User: An arginine stands out on one helix of my target, a Haloarcula toxin of the RelE/ParE family from a type II toxin-antitoxin system. What does a nanobody need to bind the surface around it?

Target sequence: MADVLLAESATDELASFQPDIEQRIRDKLKQAGENPDHYLERLQGRETFKLKIGREYRAEIDWDKNEPVLRVLRIGHRDGFYDS

Starting nanobody: EVQVVESGGGLVQPGGSLRLSCAASGFNSSGDSWVVAWYRQAPGNQHERVAIILSSGRTIYRDSVKGRFTISRDNAKNTGYLQMNSLKSEDTAVYYCATYIVRGLRVDGTEDYWGQGTQVTVSS

Predicted complex (target, then binder):
Amino acid sequence: MADVLLAESATDELASFQPDIEQRIRDKLKQAGENPDHYLERLQGRETFKLKIGREYRAEIDWDKNEPVLRVLRIGHRDGFYDS
Amino acid sequence: EVQVVESGGGLVQPGGSLRLSCAASGFNSSGDSWVVAWYRQAPGNQHERVAIILSSGRTIYRDSVKGRFTISRDNAKNTGYLQMNSLKSEDTAVYYCATYIVRGLRVDGTEDYWGQGTQVTVSS
Repeated sequence: MADVLLAESATDELASFQPDIEQRIRDKLKQAGENPDHYLERLQGRETFKLKIGREYRAEIDWDKNEPVLRVLRIGHRDGFYDS
Repeated sequence: EVQVVESGGGLVQPGGSLRLSCAASGFNSSGDSWVVAWYRQAPGNQHERVAIILSSGRTIYRDSVKGRFTISRDNAKNTGYLQMNSLKSEDTAVYYCATYIVRGLRVDGTEDYWGQGTQVTVSS
């Protein structure tokens, strides 16, 4: 239902993964756009949301529920993801 | 409409060099960051990523081409390049340029732009 758009830094992060991993991440992001309330978890203390992508990867997402858009701010490996 | 055209392919002997170009039109890459990747596909094989240059300038290479191939780009000309040195028969393939603009990239692939390919043949 929502379009999924990547910020500049998230695009580089996505493109840096091996192609099969990149496709898995793209597929999960598209799935989240189809049903954001199901997949997105509000990050405590932040205005942004988390998406789990398999066991190893996470995305931070800016979701304005008044617009049909998810904006992916960053993508990374689970370990250390929230230390930035 | 964004269009991507590869050039620079050809027939070359083992140990030779070629420089591939990837000319993009329909967007302003001097004002926008973009990613350029080179893929290749030989007959009977799946296509594989050879090299990528990220919007940051960071480069990543397939292990089999490291030290022999160099990816670069010229944002003022909207053009990416793949310098291929010390070519081997296993480098024979159709080479494809893939590009995308990093601002507003859509995950469904509708903003991923591919050329039609340029043939590289390495043969005695």

Reply: Every structure and binding outcome here is computed, and none is measured. Numbering runs sequentially along each chain, not by an antibody scheme.

That arginine, target R26, begins in a salt bridge with binder D112. The binder's CDR3 loop also pairs its backbone with a target strand at V4 and L6, while CDR2 lies against the target helix bearing D12, A15 and S16.

User: The first trial combines S56V and Y100F. Binder S56 makes a backbone hydrogen bond to target D12, and binder Y100 rests on target T11 and A15. Is binding preserved, improved or reduced?

Reply: It is predicted to be preserved, and the starting design remains the current lead. V56 keeps the backbone bond and touches target E8, while F100 meets target L14, A15, E22 and R26 in a shifted pose. Neither lost hydroxyl seems essential.

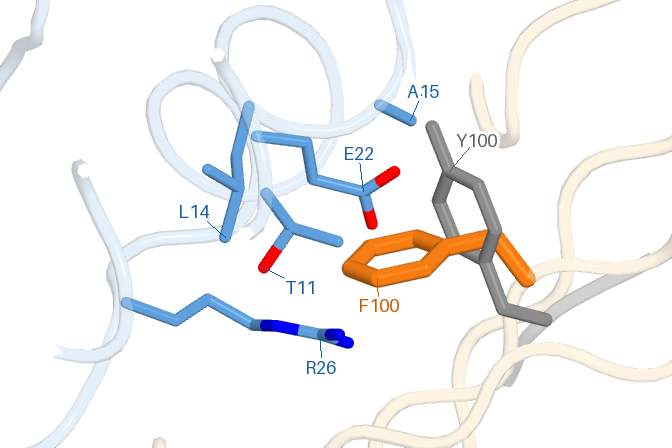
Y100F near target T11, L14, A15, E22 and R26, with the old binder laid onto the new pose, the old side chain gray, the new one orange and target residues blue. Each close-up shows one of several predicted models, with close polar atoms joined by dashes; only those that persist from model to model count as bonds in the text.

User: Binder S33, in CDR1, has no consistent target contact. Does the S33N variant retain, exceed or fall short of the current lead's binding?

Reply: It falls short in the prediction, and no reliable pose emerges. The contacts do not explain the loss.

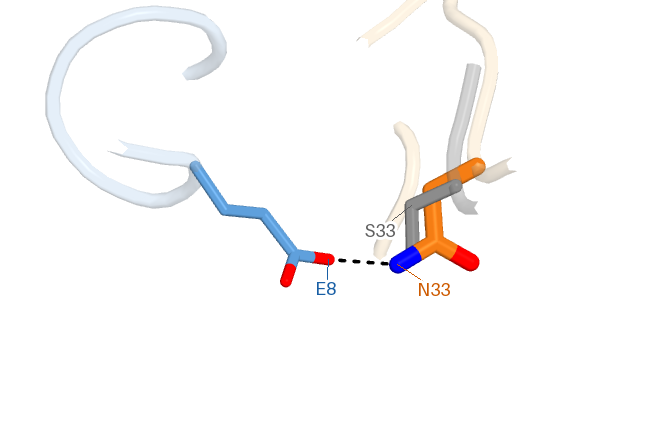
S33N, shown with target E8.

User: Binder Y100 touches target T11 and A15. Binder V107 lies against target V4, L6, L29 and K30, and its backbone bonds to V4 and R26. Tell me whether Y100L with V107L affects binding.

Reply: It seems to: predicted binding improves greatly, and this becomes the current lead. L100 touches target A15, while L107 keeps the strand pairing and nestles against target V4, R26, L29 and K30. Binder V35 and Y39 also settle onto target A15 and P19, respectively. The longer leucine at 107 may better fill the space between strand and helix, though either substitution could be responsible.

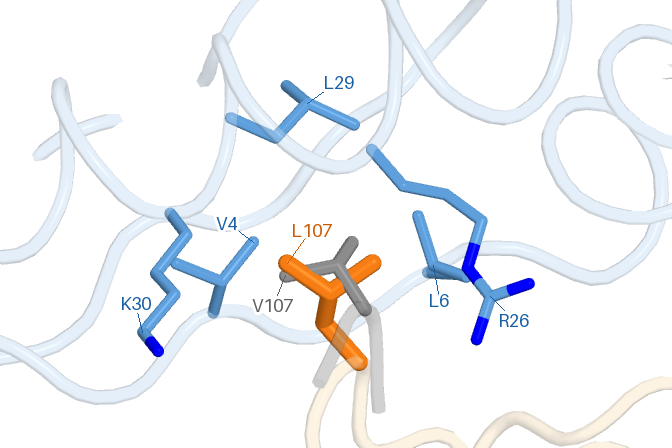
V107L among target V4, L6, R26, L29 and K30.

User: Binder S55 now hydrogen-bonds to target E8 and D12, and binder V102 touches target T11. Is binding preserved, improved or reduced following S55D and V102K?

Reply: Predicted binding is sharply reduced. D55 puts a negative charge beside target E8 and D12, so repulsion is a likely cause. K102, which lies against target L6 and T11, may contribute too.

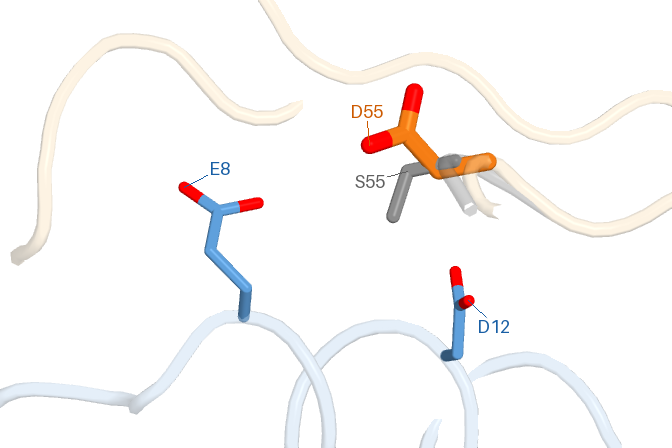
S55D beside target E8 and D12.

User: Binder L54 leans on target D12, and binder S56 hydrogen-bonds to it through backbone and side chain. How does L54N with S56N compare with the current lead?

Reply: It is predicted to fall far short. The binder cannot be placed with confidence, so its new contacts are unknown. Losing a hydrophobic side chain against the helix may be the cost, but this pair does not separate the two changes.

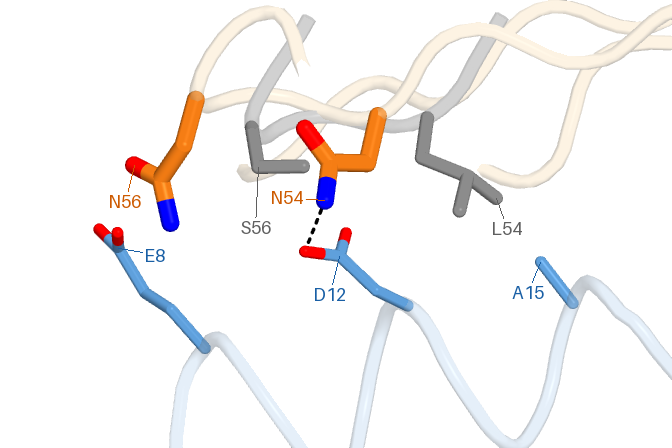
L54N and S56N near target E8, D12 and A15.

User: Binder I52 touches target A15, and binder L105 pairs backbones with target L6. Do I52F and L105V together affect binding?

Reply: They seem to: modelled binding weakens greatly, with no dependable pose. The ring might crowd the helix, or the branched valine might disturb CDR3, but there are no contacts to support either guess.

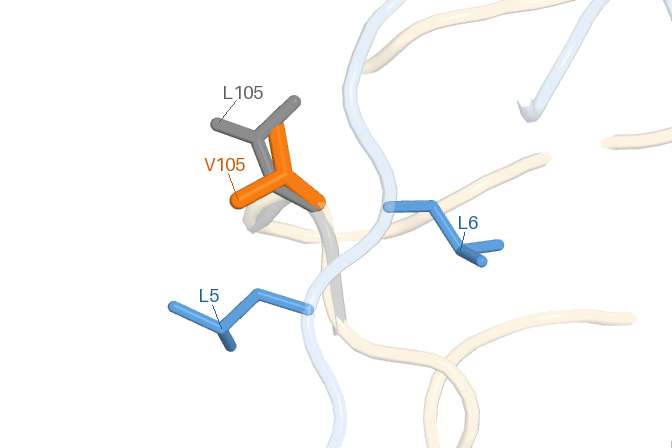
L105V beside target L5 and L6.

User: What about L54N alone, replacing the binder leucine that rests on target D12? Is binding preserved, improved or reduced?

Reply: It is greatly reduced in the prediction, and the pose is again uncertain. This substitution is therefore enough to do the damage without S56N. Leucine's shape and nonpolar surface probably help seat CDR2 on the helix.

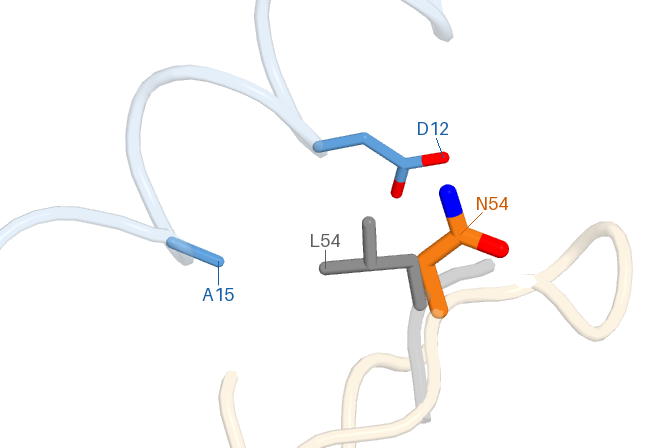
L54N near target D12 and A15, with the variant laid onto the earlier design's pose.

User: Binder T110, in CDR3, touches target R26 and bonds to it through the backbone. Determine whether T110I retains, exceeds or falls short of the current lead's binding.

Reply: It is predicted to exceed it, so T110I is carried forward. I110 still lies against target R26, without the hydrogen bond, and binder S33 gains a bond to target T11. Arginine has a long hydrocarbon stem beneath its charged tip, which may suit isoleucine better than polar threonine.

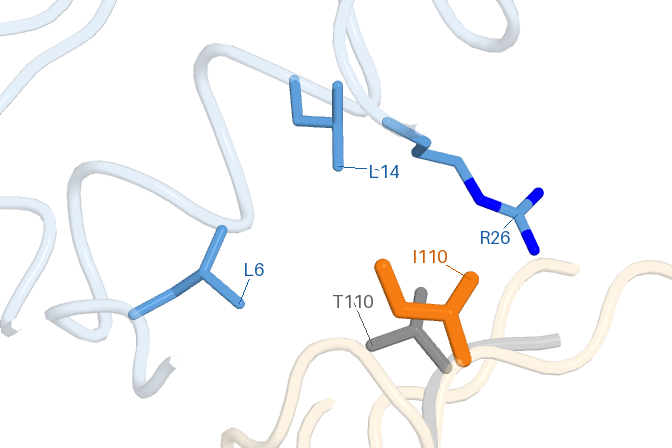
T110I with target L6, L14 and R26.

User: Binder L54 rests on target D12, and binder S55 hydrogen-bonds to the same residue. Tell me whether L54P with S55W affects binding.

Reply: It seems to: computed binding weakens a great deal. P54 still touches target D12. W55 keeps the backbone bond to D12 but trades the side-chain bond for packing and a hydrogen bond at target E8. These contacts hardly explain so large a loss, though proline may strain the loop.

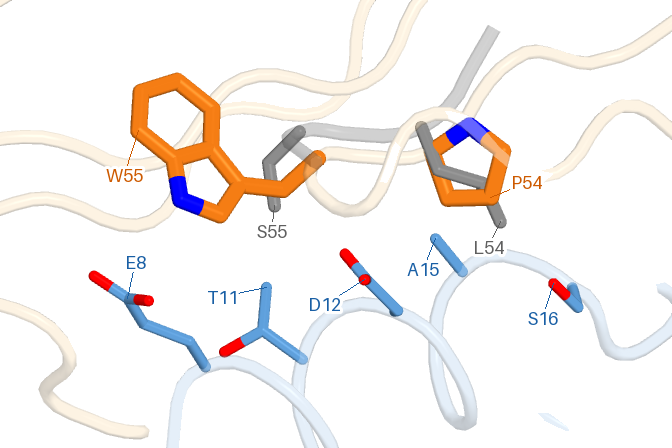
S55W and L54P along target E8, T11, D12, A15 and S16.

User: Binder I110 touches target R26, while binder D112 forms a salt bridge with R26 and sits near the like charge of target E22. Is binding preserved, improved or reduced following I110W and D112H?

Reply: Predicted binding is improved, making this the current lead. W110 spreads across target T11, L14, A15, E22 and R26 and hydrogen-bonds to E22. H112 gives up the salt bridge and also bonds to E22. The broad ring plausibly fills the groove between the helices, and removing aspartate may ease repulsion, but the gain belongs to the pair.

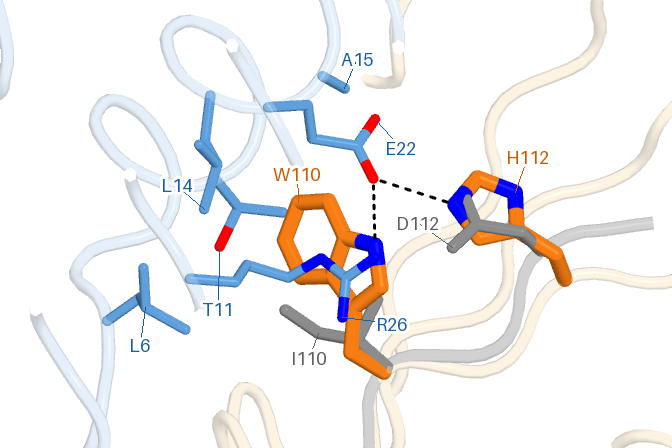
I110W and D112H with target L6, T11, L14, A15, E22 and R26.

User: Binder I60 touches target S16, and binder H112 has that bond to target E22. Does I60V with H112Y retain, exceed or fall short of the current lead's binding?

Reply: It is expected to retain it, and the current lead stands. V60 has no lasting target contact, while Y112 both bonds to and lies against target E22. Either both positions have some latitude or their effects cancel.

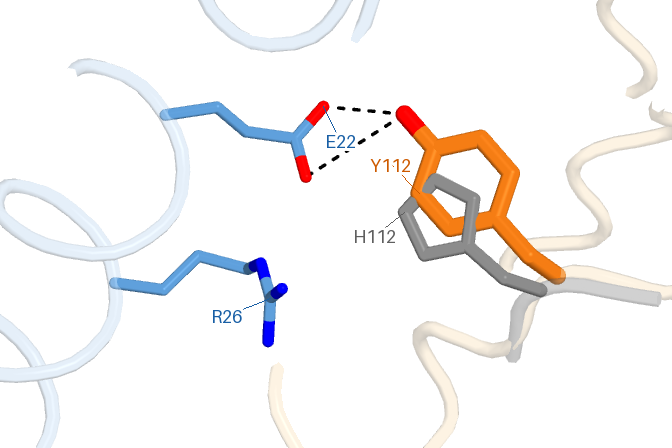
H112Y beside target E22 and R26.

User: Binder S55 bonds to target D12 through both backbone and side chain. Does S55H affect binding?

Reply: It doesn't appear to in the prediction, so serine stays. H55 keeps only the backbone bond to target D12, suggesting that the hydroxyl is dispensable.

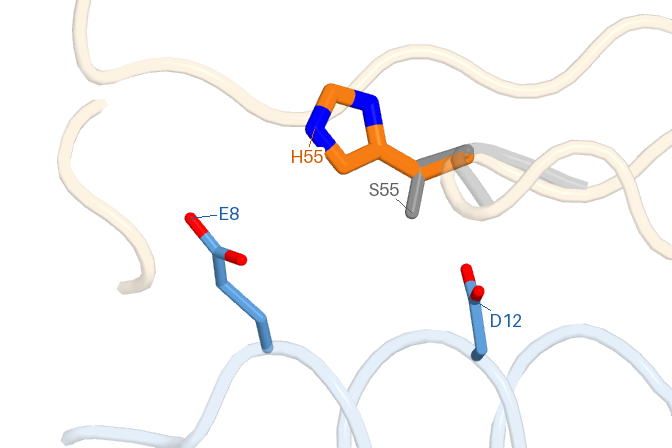
S55H near target E8 and D12.

User: Binder S56 holds target D12 in the same way. Is binding preserved, improved or reduced following S56K?

Reply: Modelled binding is preserved, and the current lead is unchanged. K56 keeps the backbone bond and lies against target E8. Its positive charge brings no evident benefit on this acidic patch, perhaps because no salt bridge forms.

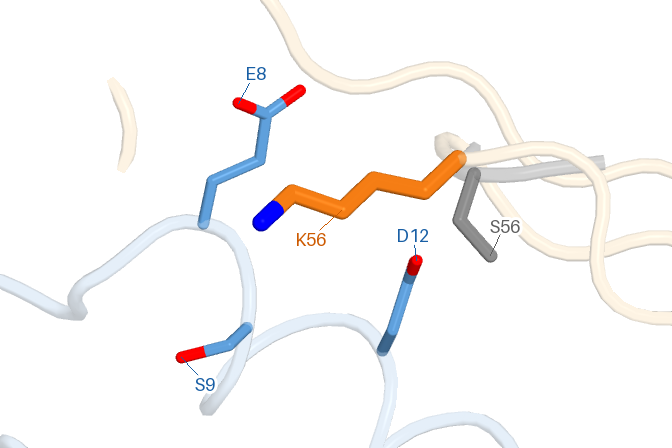
S56K near target E8, S9 and D12.

User: Binder W110 covers target T11, L14, A15, E22 and R26. Where does W110D stand against the current lead?

Reply: Its predicted binding falls far short. D110 touches target R26 and forms a salt bridge with it, but loses the rest of the groove and the bond to target E22. A charge pair apparently cannot replace the ring's broad packing.

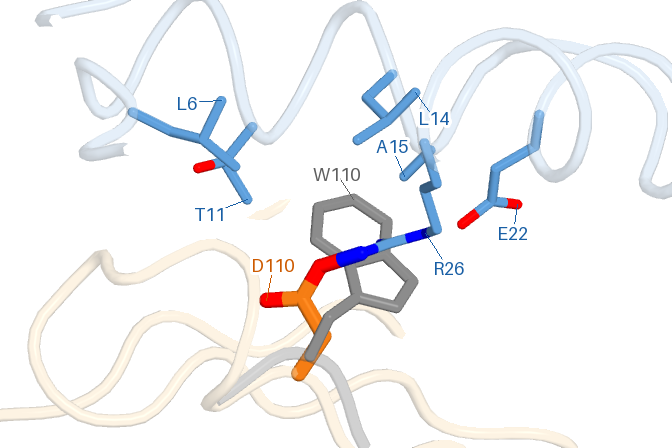
W110D with target L6, T11, L14, A15, E22 and R26.

User: Binder L105 pairs with target L6 and touches E8. Binder L107 pairs with target V4 and sits among V4, L6, R26, L29 and K30. Tell me whether L105Y with L107V affects binding.

Reply: It seems to: predicted binding weakens. Both backbone pairings survive, Y105 adds a contact with target T11, and V107 has the same neighbours as leucine. Valine may fill that pocket less fully, although the tyrosine could also be responsible.

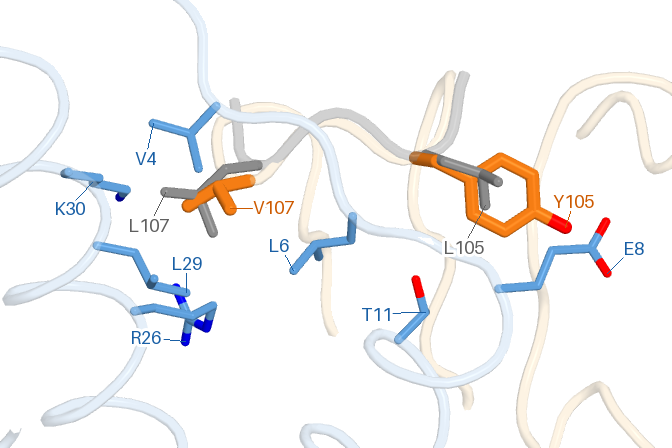
L107V and L105Y with target V4, L6, E8, T11, R26, L29 and K30.

User: Binder V35 rests on target A15, which binder I52 only grazes. Is binding preserved, improved or reduced following V35I and I52Y?

Reply: Computed binding is much reduced. I35 merely brushes target T11, D12 and A15, while Y52 presses on target S16 and bonds to its backbone. Binder Y39, R49 and L54 lose their respective contacts with target P19, F17 and A15. The added bulk may be levering this face of the binder away.

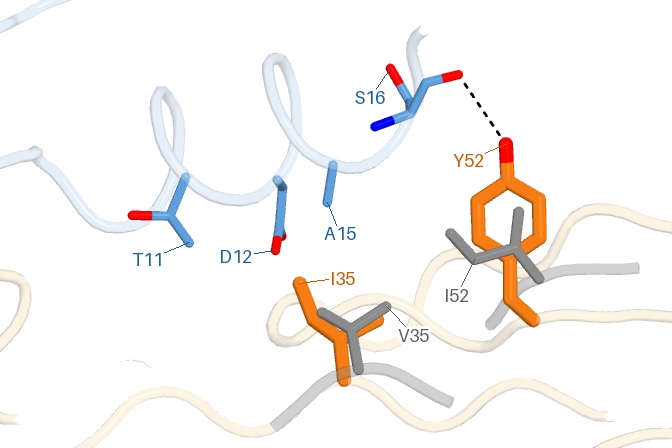
V35I and I52Y facing target T11, D12, A15 and S16.

User: Binder L54 now spans target D12, A15 and S16, and binder L107 occupies the pocket between target V4 and L29. Does L54Y with L107A retain, exceed or fall short of the current lead's binding?

Reply: It is predicted to fall far short, with no trustworthy placement on the target. Alanine probably leaves the pocket underfilled, and tyrosine may fit poorly against the helix, but their effects cannot be separated.

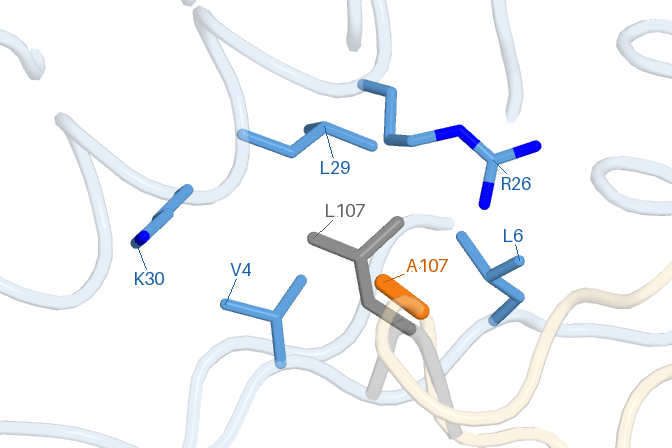
L107A among target V4, L6, R26, L29 and K30.

User: With binder L107 in that same pocket and binder W110 across the groove from target T11 to R26, do L107I and W110I affect binding?

Reply: They seem to: modelled binding weakens. I107 keeps all of leucine's partners, whereas I110 reaches only target R26. That points to the lost ring as the likelier cause, without clearing L107I.

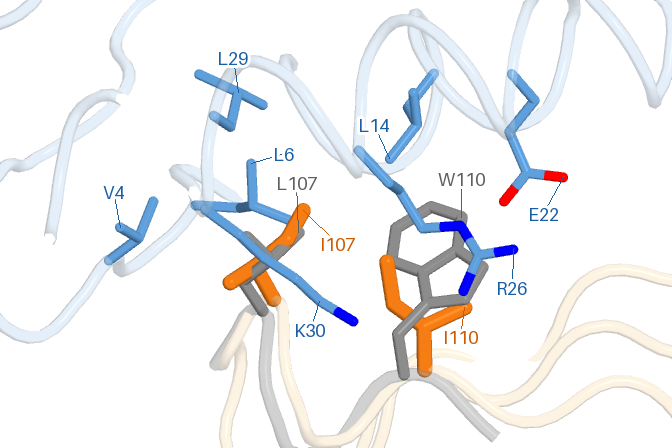
L107I and W110I with target V4, L6, L14, E22, R26, L29 and K30.

User: Binder W110 lies in that groove, and both it and binder H112 hydrogen-bond to target E22. Is binding preserved, improved or reduced following W110V and H112N?

Reply: It is predicted to be reduced. N112 still bonds to target E22, but V110 touches only target R26, and binder L54 slips off target A15 and S16. Poorer coverage of the groove is again a plausible reason, though H112N may play a part.

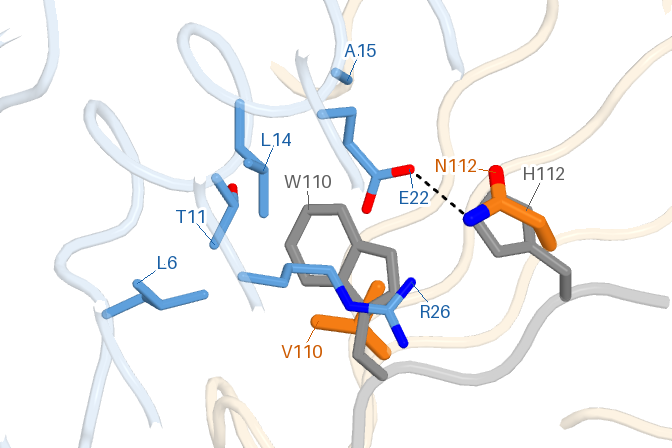
W110V and H112N with target L6, T11, L14, A15, E22 and R26.

User: Which design comes out best overall?

Reply: The one carrying Y100L, V107L, T110W and D112H relative to the start. Its predicted binding is far better than the starting design's, and its interface is modelled with confidence.

Final nanobody: EVQVVESGGGLVQPGGSLRLSCAASGFNSSGDSWVVAWYRQAPGNQHERVAIILSSGRTIYRDSVKGRFTISRDNAKNTGYLQMNSLKSEDTAVYYCATLIVRGLRLDGWEHYWGQGTQVTVSS

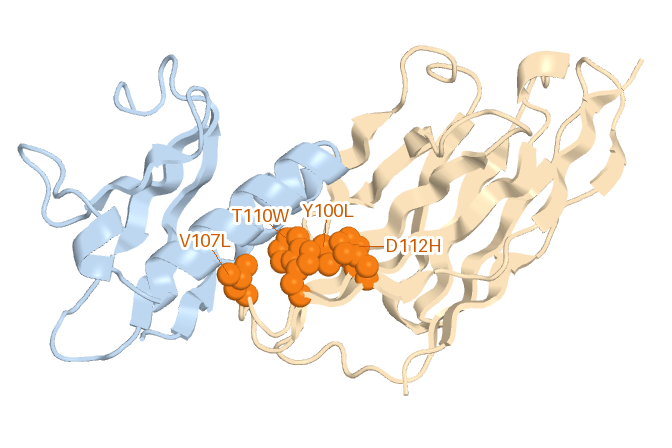
The whole final complex, with the target pale blue, the binder pale orange and the side chains that differ from the start as orange spheres.

User: So what does this target want from a binder?

Reply: The predictions favor a CDR3 that pairs its backbone with target L6 and V4 through binder positions 105 and 107, and that surrounds target R26 with nonpolar surface. Leucine at 107 appears to suit the pocket by target L29, although that position only ever changes alongside another. Tryptophan at 110 covers the groove between the helices, and a neutral hydrogen-bonding residue at 112, such as histidine or tyrosine, meets target E22.

In CDR2, they favor leucine at 54 against the helix and backbone bonds from 55 and 56 to target D12, with some freedom in those two side chains. They argue against asparagine at binder 33 or 54 and aspartate at 110. Less directly, the paired substitutions warn against negative charge at 55, smaller side chains at 107 or 110, and extra bulk at 35 and 52, where the binder faces target A15.